Researcher: The binder covers a mostly helical surface of a phage related protein from Negativicutes, a hydrophobic patch bordered by charged side chains.

The target sequence is: MDELAQIKSYLRIDEDLVEDDELLKALVEAGKRYITTATGKAYKDNDAVMRLCLTLFVAHQYNDRTMVSKNNVQEYSHSLSDILKHIESSDDYEKVAK

The starting minibinder, 86 residues long, is: SRILREYRELLARLRALAREIGANLDLYFFVIEAEEGEEDVSSLLYVLIKVIANEAIRRGKATEDFMRRLNEVYEAWKEVRRRRRQ

Backbone model:
């Protein structure tokens, strides 16, 4: 699945608007590294919970860059933490080697 | 499918509960509504139930009645999940 196209769909960015594609790609890669660092678990492709966590991370970073309301940032931070804790504690995910 | 329809009914109940406590979880609902795999939707619903419970606690709105109604959704989710394996 094309992660960029999926992320743009969630953010409601038209497929033919390519102005932010390189930014979004960078945010996706940063998000995968962030999730791995925060949970100690390898990023799992084609996993719905990982995809939700990644999407929330990218949406937060992208909205911050585009000057969307900052009032929602704190709320997303708490619920993202909940999802990260779920991934960290779940046996469904493979630990990364240190 | 019938299982996906049942899961989406549970999602609607969770949306109402999130609104009741004033939690803005619209992106969560958008992401989950876009999923078409039964196992994927099931996993996301479980996570969402936990997120709503924690948000209710953080906001001081985890009343006995609220938590009972949220637990009813959890029990229904378990029943749908059990039947899917049949």
């Amino acid at each position: 699945m094309d992660e960029l196209a999926q992320i743009k769909s969630y953010l409601r960015i038209d497929e033919d608007l390519v102005e932010d594609d390189e930014l979004l790609k960078a945010l996706v890669e940063a998000g995968k590294r962030y999730i791995t660092t925060a949970t100690g678990k390898a990023y799992k492709d084609n996993d719905a919970v990982m995809r939700l966590c990644l999407t929330l991370f990218v949406a937060h970073q992208y909205n911050d860059r585009t000057m969307v309301s900052k009032n929602n940032v704190q709320e997303y931070s708490h619920s993202l933490s909940d999802i990260l804790k779920h991934i960290e504690s779940s046996d469904d995910y493979e630990k990364v080697a240190k | 499918s019938r299982i996906l329809r049942e899961y989406r009914e549970l999602l609607a109940r969770l949306r109402a509960l999130a609104r009741e406590i004033g939690a803005n979880l619209d992106l969560y609902f958008f992401v989950i509504e876009a999923e078409e795999g039964e196992e994927d939707v099931s996993s996301l619903l479980y996570v969402l139930i936990k997120v709503i419970a924690n948000e209710a606690i953080r906001r001081g709105k985890a009343t006995e009645d609220f938590m009972r109604r949220l637990n009813e959704v959890y029990e229904a989710w378990k029943e749908v999940r059990r039947r899917r394996r049949q």

Modeller: Every structure and binding verdict here is computed rather than measured. Each trial makes one swap in the parent sequence, meaning the best binder so far.

Researcher: Take asparagine 54 to methionine. The asparagine rests against the target's Asp82 and hydrogen bonds to it. Stronger binder, weaker binder, or no change?

Modeller: No change is predicted, so the parent stays. Methionine still touches Asp82 without the hydrogen bond, suggesting that bond is dispensable.

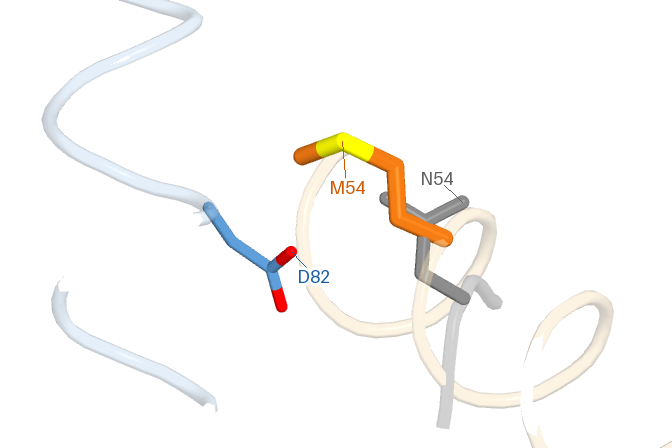
Asparagine 54 to methionine, with the old side chain gray, the new one orange and target Asp82 blue. These views use one predicted model apiece and draw its polar contacts as dashes; a bond that most other predictions lack is treated as absent in the text.

Researcher: The binder's Val31 touches target Tyr10 and Leu52. Weaker or stronger with valine 31 to phenylalanine?

Modeller: Stronger, by prediction, and the swap is carried forward. The ring keeps Leu52 and trades Tyr10 for target Gln6 and Arg51, probably filling space that valine leaves empty.

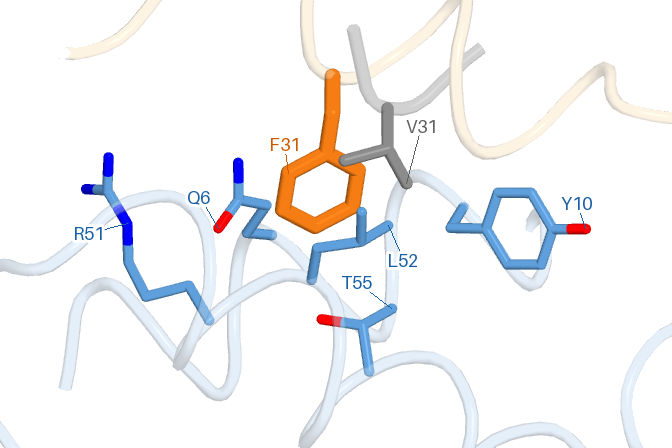
Valine 31 to phenylalanine, beside target Gln6, Tyr10, Arg51 and Leu52.

Researcher: The binder's Val47, in its third helix, sits against target Val49, Ile83 and His86. Where does valine 47 to glutamine land relative to the parent sequence?

Modeller: Far below it in the predictions, with no reliable bound arrangement. A longer, polar side chain probably fits this greasy spot poorly.

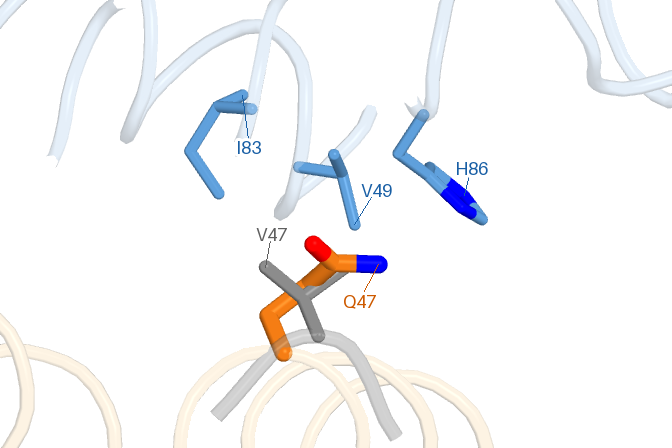
Valine 47 to glutamine, beside target Val49, Ile83 and His86.

Researcher: In the binder's second helix, Phe30 now touches target Tyr10. Is phenylalanine 30 to arginine an improvement?

Modeller: Yes, a predicted improvement, and it joins the parent sequence. Arginine lies against target Tyr10 and Arg12 and hydrogen bonds to the backbone of Ser9 and Tyr10. The binder's Asp26 gains a salt bridge to Arg12, which may offset having two positive charges close together.

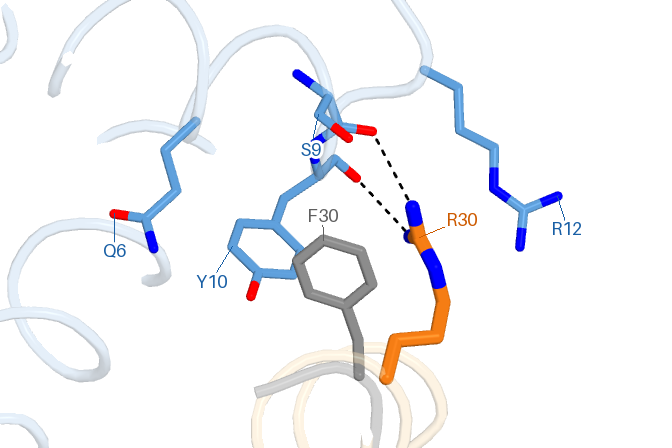
Phenylalanine 30 to arginine, beside target Ser9, Tyr10 and Arg12.

Researcher: With that arginine holding the target's backbone, how would you sort arginine 30 to methionine: stronger, weaker or unchanged?

Modeller: Weaker, as modelled, so arginine stays. Methionine only grazes target Tyr10 and Arg12. Losing the backbone hydrogen bonds and the salt bridge from binder Asp26 is the likely cost.

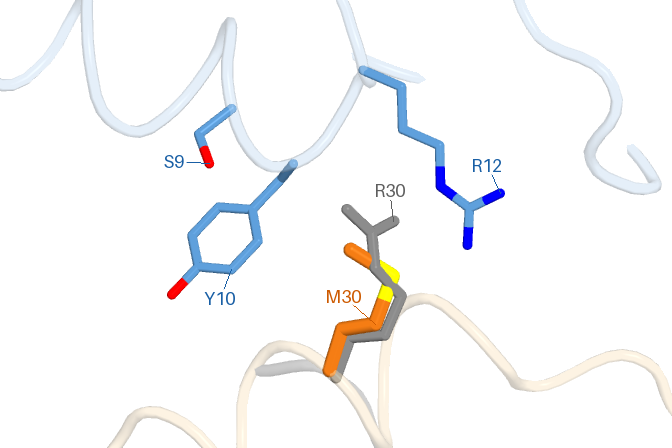
Arginine 30 to methionine, beside target Ser9, Tyr10 and Arg12.

Researcher: Ala23, in a binder loop, just brushes target Glu75. Is binding weaker or stronger with alanine 23 to arginine?

Modeller: Weaker, in the prediction. Arginine forms a salt bridge with Glu75 and hydrogen bonds to its backbone and to target Ser79. However, binder Leu27 loses contact with target Tyr76, which may outweigh those gains.

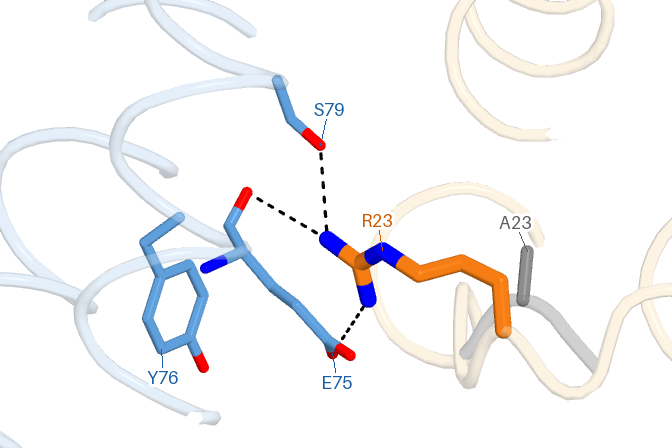
Alanine 23 to arginine, beside target Glu75, Tyr76 and Ser79.

Researcher: Back at the contact with target Val49, Ile83 and His86, where does valine 47 to asparagine rank?

Modeller: Its computed rank is far below the parent, and its placement on the target is uncertain. Asparagine is shorter than glutamine, so polarity looks like the shared problem.

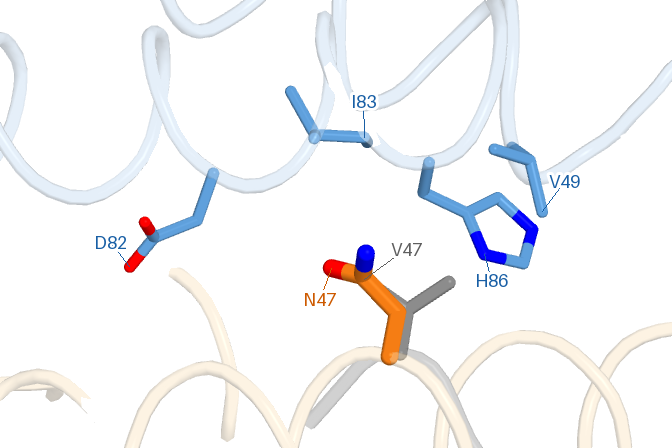
Valine 47 to asparagine, beside target Val49, Asp82, Ile83 and His86.

Researcher: The binder's Leu27 meets target Thr55, Leu56 and Tyr76. Does leucine 27 to valine improve on the parent?

Modeller: No, it is predicted to be on par, and leucine stays. Valine loses Thr55 but still reaches Leu56 and Tyr76, which seems sufficient.

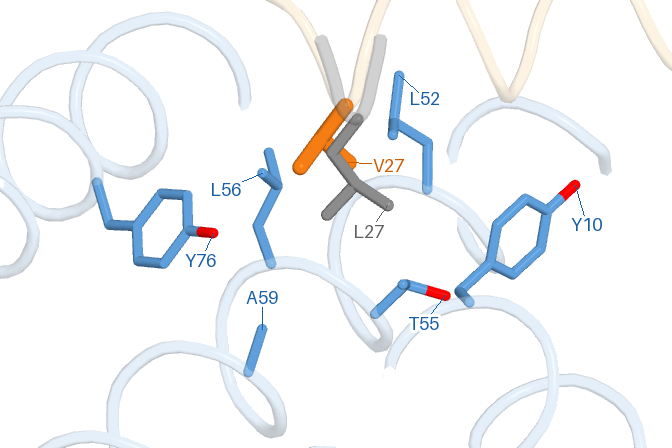
Leucine 27 to valine, beside target Thr55, Leu56 and Tyr76.

Researcher: The binder's Glu55 sits near another negative charge, target Glu75. Is glutamate 55 to lysine stronger, weaker or no different?

Modeller: Much weaker, by prediction. Lysine gains a salt bridge to Glu75 and a hydrogen bond to target Ser79, while binder Leu27 again loses target Tyr76. That loss may contribute, but the contacts don't explain so large a drop.

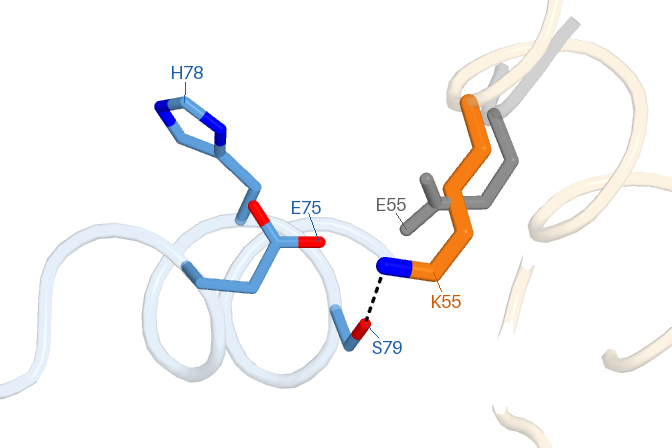
Glutamate 55 to lysine, beside target Glu75, His78 and Ser79.

Researcher: The binder's Tyr28 touches target Leu52, Leu56, Ser79 and Ile83, and hydrogen bonds to Ser79. Weaker or stronger with tyrosine 28 to isoleucine?

Modeller: Stronger, as computed, making this the new parent sequence. Isoleucine keeps only the leucine contacts, and binder Arg30 loses its bond to target Ser9. A compact hydrophobic side chain may sit better against those leucines, though the contacts alone don't account for the gain.

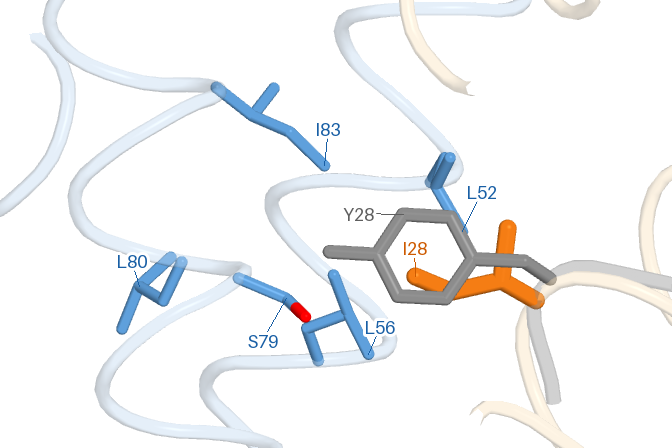
Tyrosine 28 to isoleucine, beside target Leu52, Leu56, Ser79 and Ile83.

Researcher: The binder's Tyr46 leans on target His86. Where does tyrosine 46 to glutamate land?

Modeller: Level with the parent in predicted binding, so tyrosine stays. Glutamate hardly reaches His86, suggesting this contact contributes little.

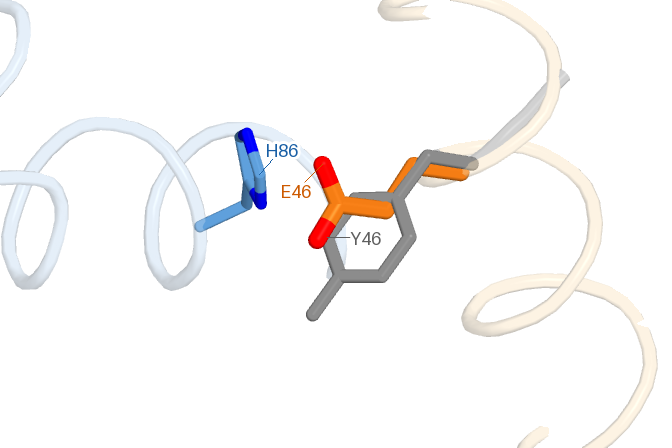
Tyrosine 46 to glutamate, beside target His86.

Researcher: Arg84, in the binder's fourth helix, has no lasting contact with the target. Is arginine 84 to alanine an improvement?

Modeller: No, it is modelled as on par and isn't kept. Alanine makes no steady contact either, as expected away from the interface.

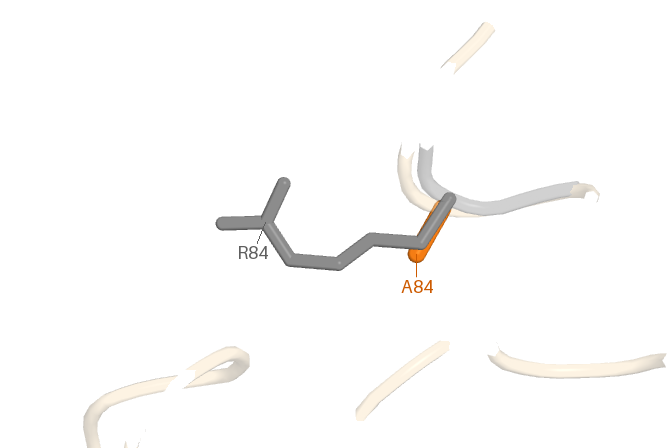
Arginine 84 to alanine, with no target residue close enough to draw.

Researcher: The binder's Asp40 rests on target Ala48. Does aspartate 40 to arginine count as stronger, weaker or unchanged?

Modeller: Far weaker in the prediction, which finds no dependable way to seat the binder. A long, positive side chain might crowd this spot or repel the target's nearby Arg51.

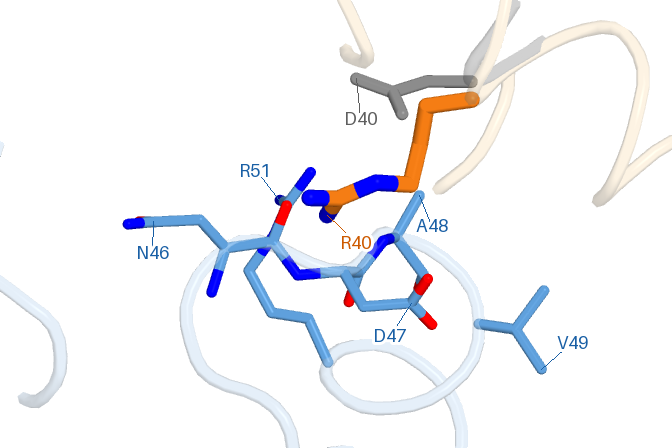
Aspartate 40 to arginine, laid onto the earlier design's pose beside target Asp47, Ala48 and Arg51.

Researcher: The binder's loop residue Asn24 hydrogen bonds to target Asn72 and, through its own backbone, to Glu75. Weaker or stronger with asparagine 24 to aspartate?

Modeller: Neither, by prediction, so asparagine stays. The similarly shaped aspartate preserves both bonds, which probably explains the tie.

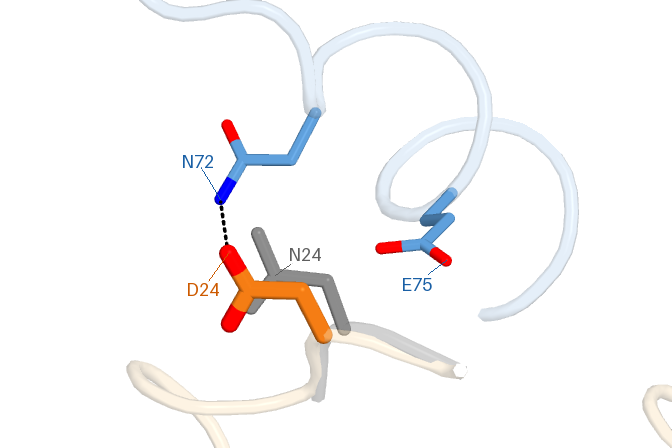
Asparagine 24 to aspartate, beside target Asn72 and Glu75.

Researcher: Glu35, in another binder loop, forms a salt bridge with target Arg51. Where does glutamate 35 to phenylalanine stand against the parent?

Modeller: Below it, as computed. The ring touches target Ala48 instead, apparently a poor exchange for the charge pair.

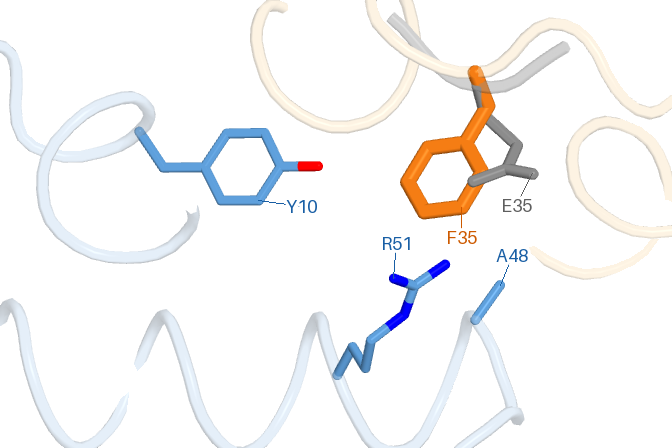
Glutamate 35 to phenylalanine, beside target Tyr10, Ala48 and Arg51.

Researcher: The binder's Phe31 now nestles against target Tyr10, Arg51 and Leu52. Is phenylalanine 31 to tryptophan an improvement?

Modeller: No, it's a large predicted step backward. Tryptophan adds target Gln6 and Thr55, but binder Ile28 loses target Leu56, and binder Arg30 no longer lies against target Arg12. The site seems to have room for phenylalanine, while a larger ring disturbs its neighbours.

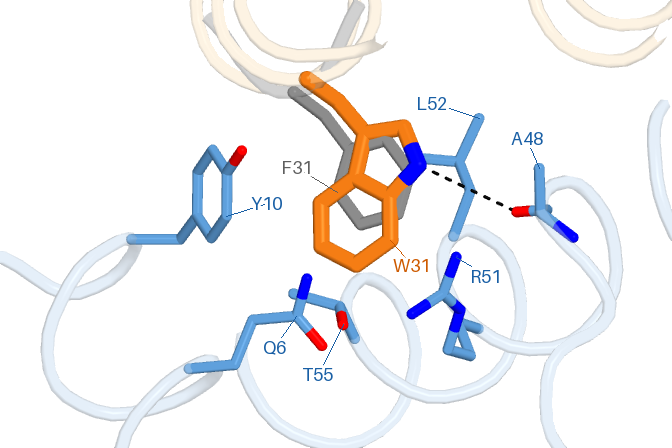
Phenylalanine 31 to tryptophan, beside target Gln6, Tyr10, Arg51, Leu52 and Thr55.

Researcher: Gly37, in a binder loop, makes no consistent target contact. Is glycine 37 to aspartate stronger, weaker or the same?

Modeller: About the same in modelled binding, so glycine stays. Aspartate also finds no steady partner and probably faces solvent.

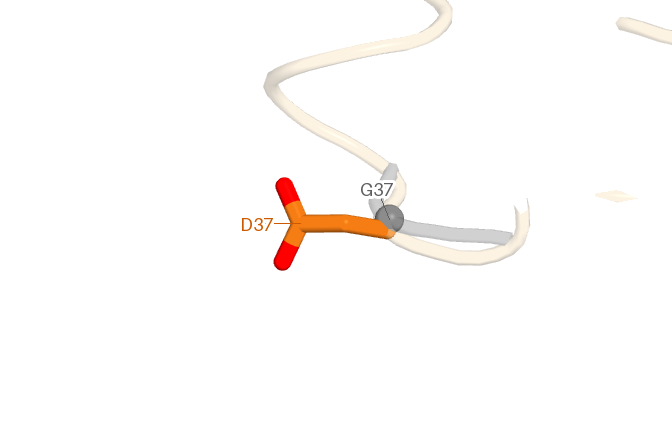
Glycine 37 to aspartate, with no target residue near enough to show.

Researcher: Returning to the ring against target His86, is the binder weaker or stronger with tyrosine 46 to leucine?

Modeller: Neither, according to the prediction, and the parent stands. Leucine only skims His86, again suggesting a tolerant position.

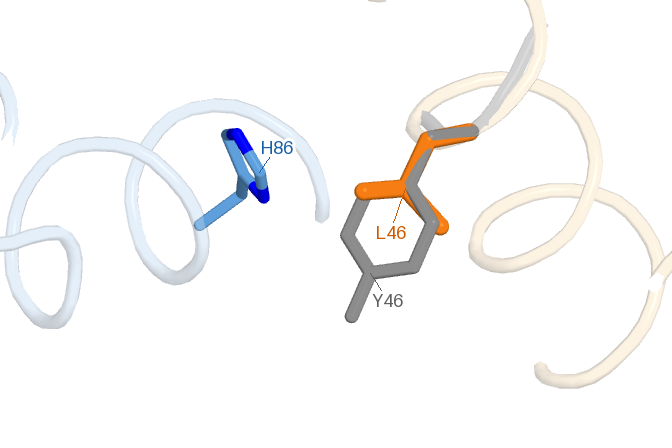
Tyrosine 46 to leucine, beside target His86.

Researcher: The binder's Val47 still meets target Val49, Ile83 and His86. Where does valine 47 to lysine land?

Modeller: Far below the parent in predicted binding, with no trustworthy bound structure. Burying a charge here is probably costly, much like burying the polar amides.

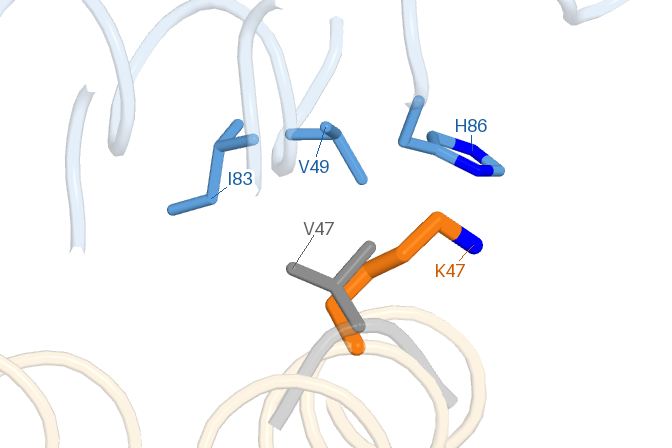
Valine 47 to lysine, beside target Val49, Ile83 and His86.

Researcher: Which variant ranks best overall?

Modeller: The one combining valine 31 to phenylalanine, phenylalanine 30 to arginine and tyrosine 28 to isoleucine. It ranks far above the start in predicted binding, with a confidently modelled interface.

Its sequence is: SRILREYRELLARLRALAREIGANLDLIFRFIEAEEGEEDVSSLLYVLIKVIANEAIRRGKATEDFMRRLNEVYEAWKEVRRRRRQ

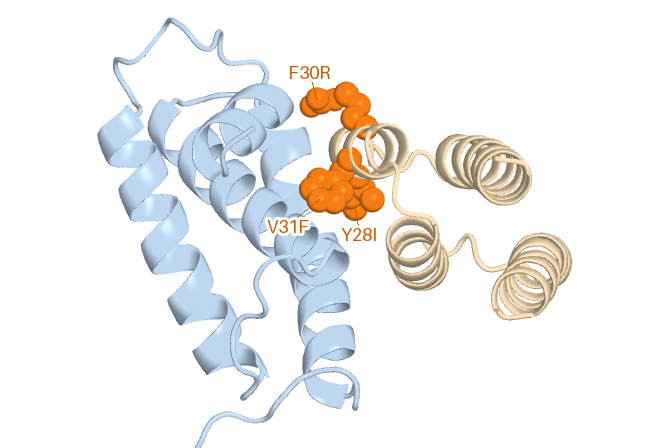
The whole final complex, with the target pale blue, the binder pale orange and side chains that differ from the start as orange spheres.

Researcher: What does this target want from a binder?

Modeller: The predictions favor a hydrophobic centre of well-matched sizes. That means isoleucine at binder position 28 against target Leu52 and Leu56, phenylalanine at 31 against target Tyr10, Arg51 and Leu52, and valine at 47 against target Val49, Ile83 and His86. Either leucine or valine at 27 can cover target Tyr76.

Around that centre, they favor binder Arg30 bonding to the target's backbone, binder Glu35 pairing with target Arg51, and binder Asp40 beside target Ala48. Binder positions 24, 37, 46, 54 and 84 tolerate the swaps tried.

They disfavor polar or charged side chains at binder position 47, tryptophan at 31, arginine at 23 or 40, and lysine at 55. Extra contacts, even a salt bridge to target Glu75, can accompany weaker predicted binding, so check what a swap costs its neighbours.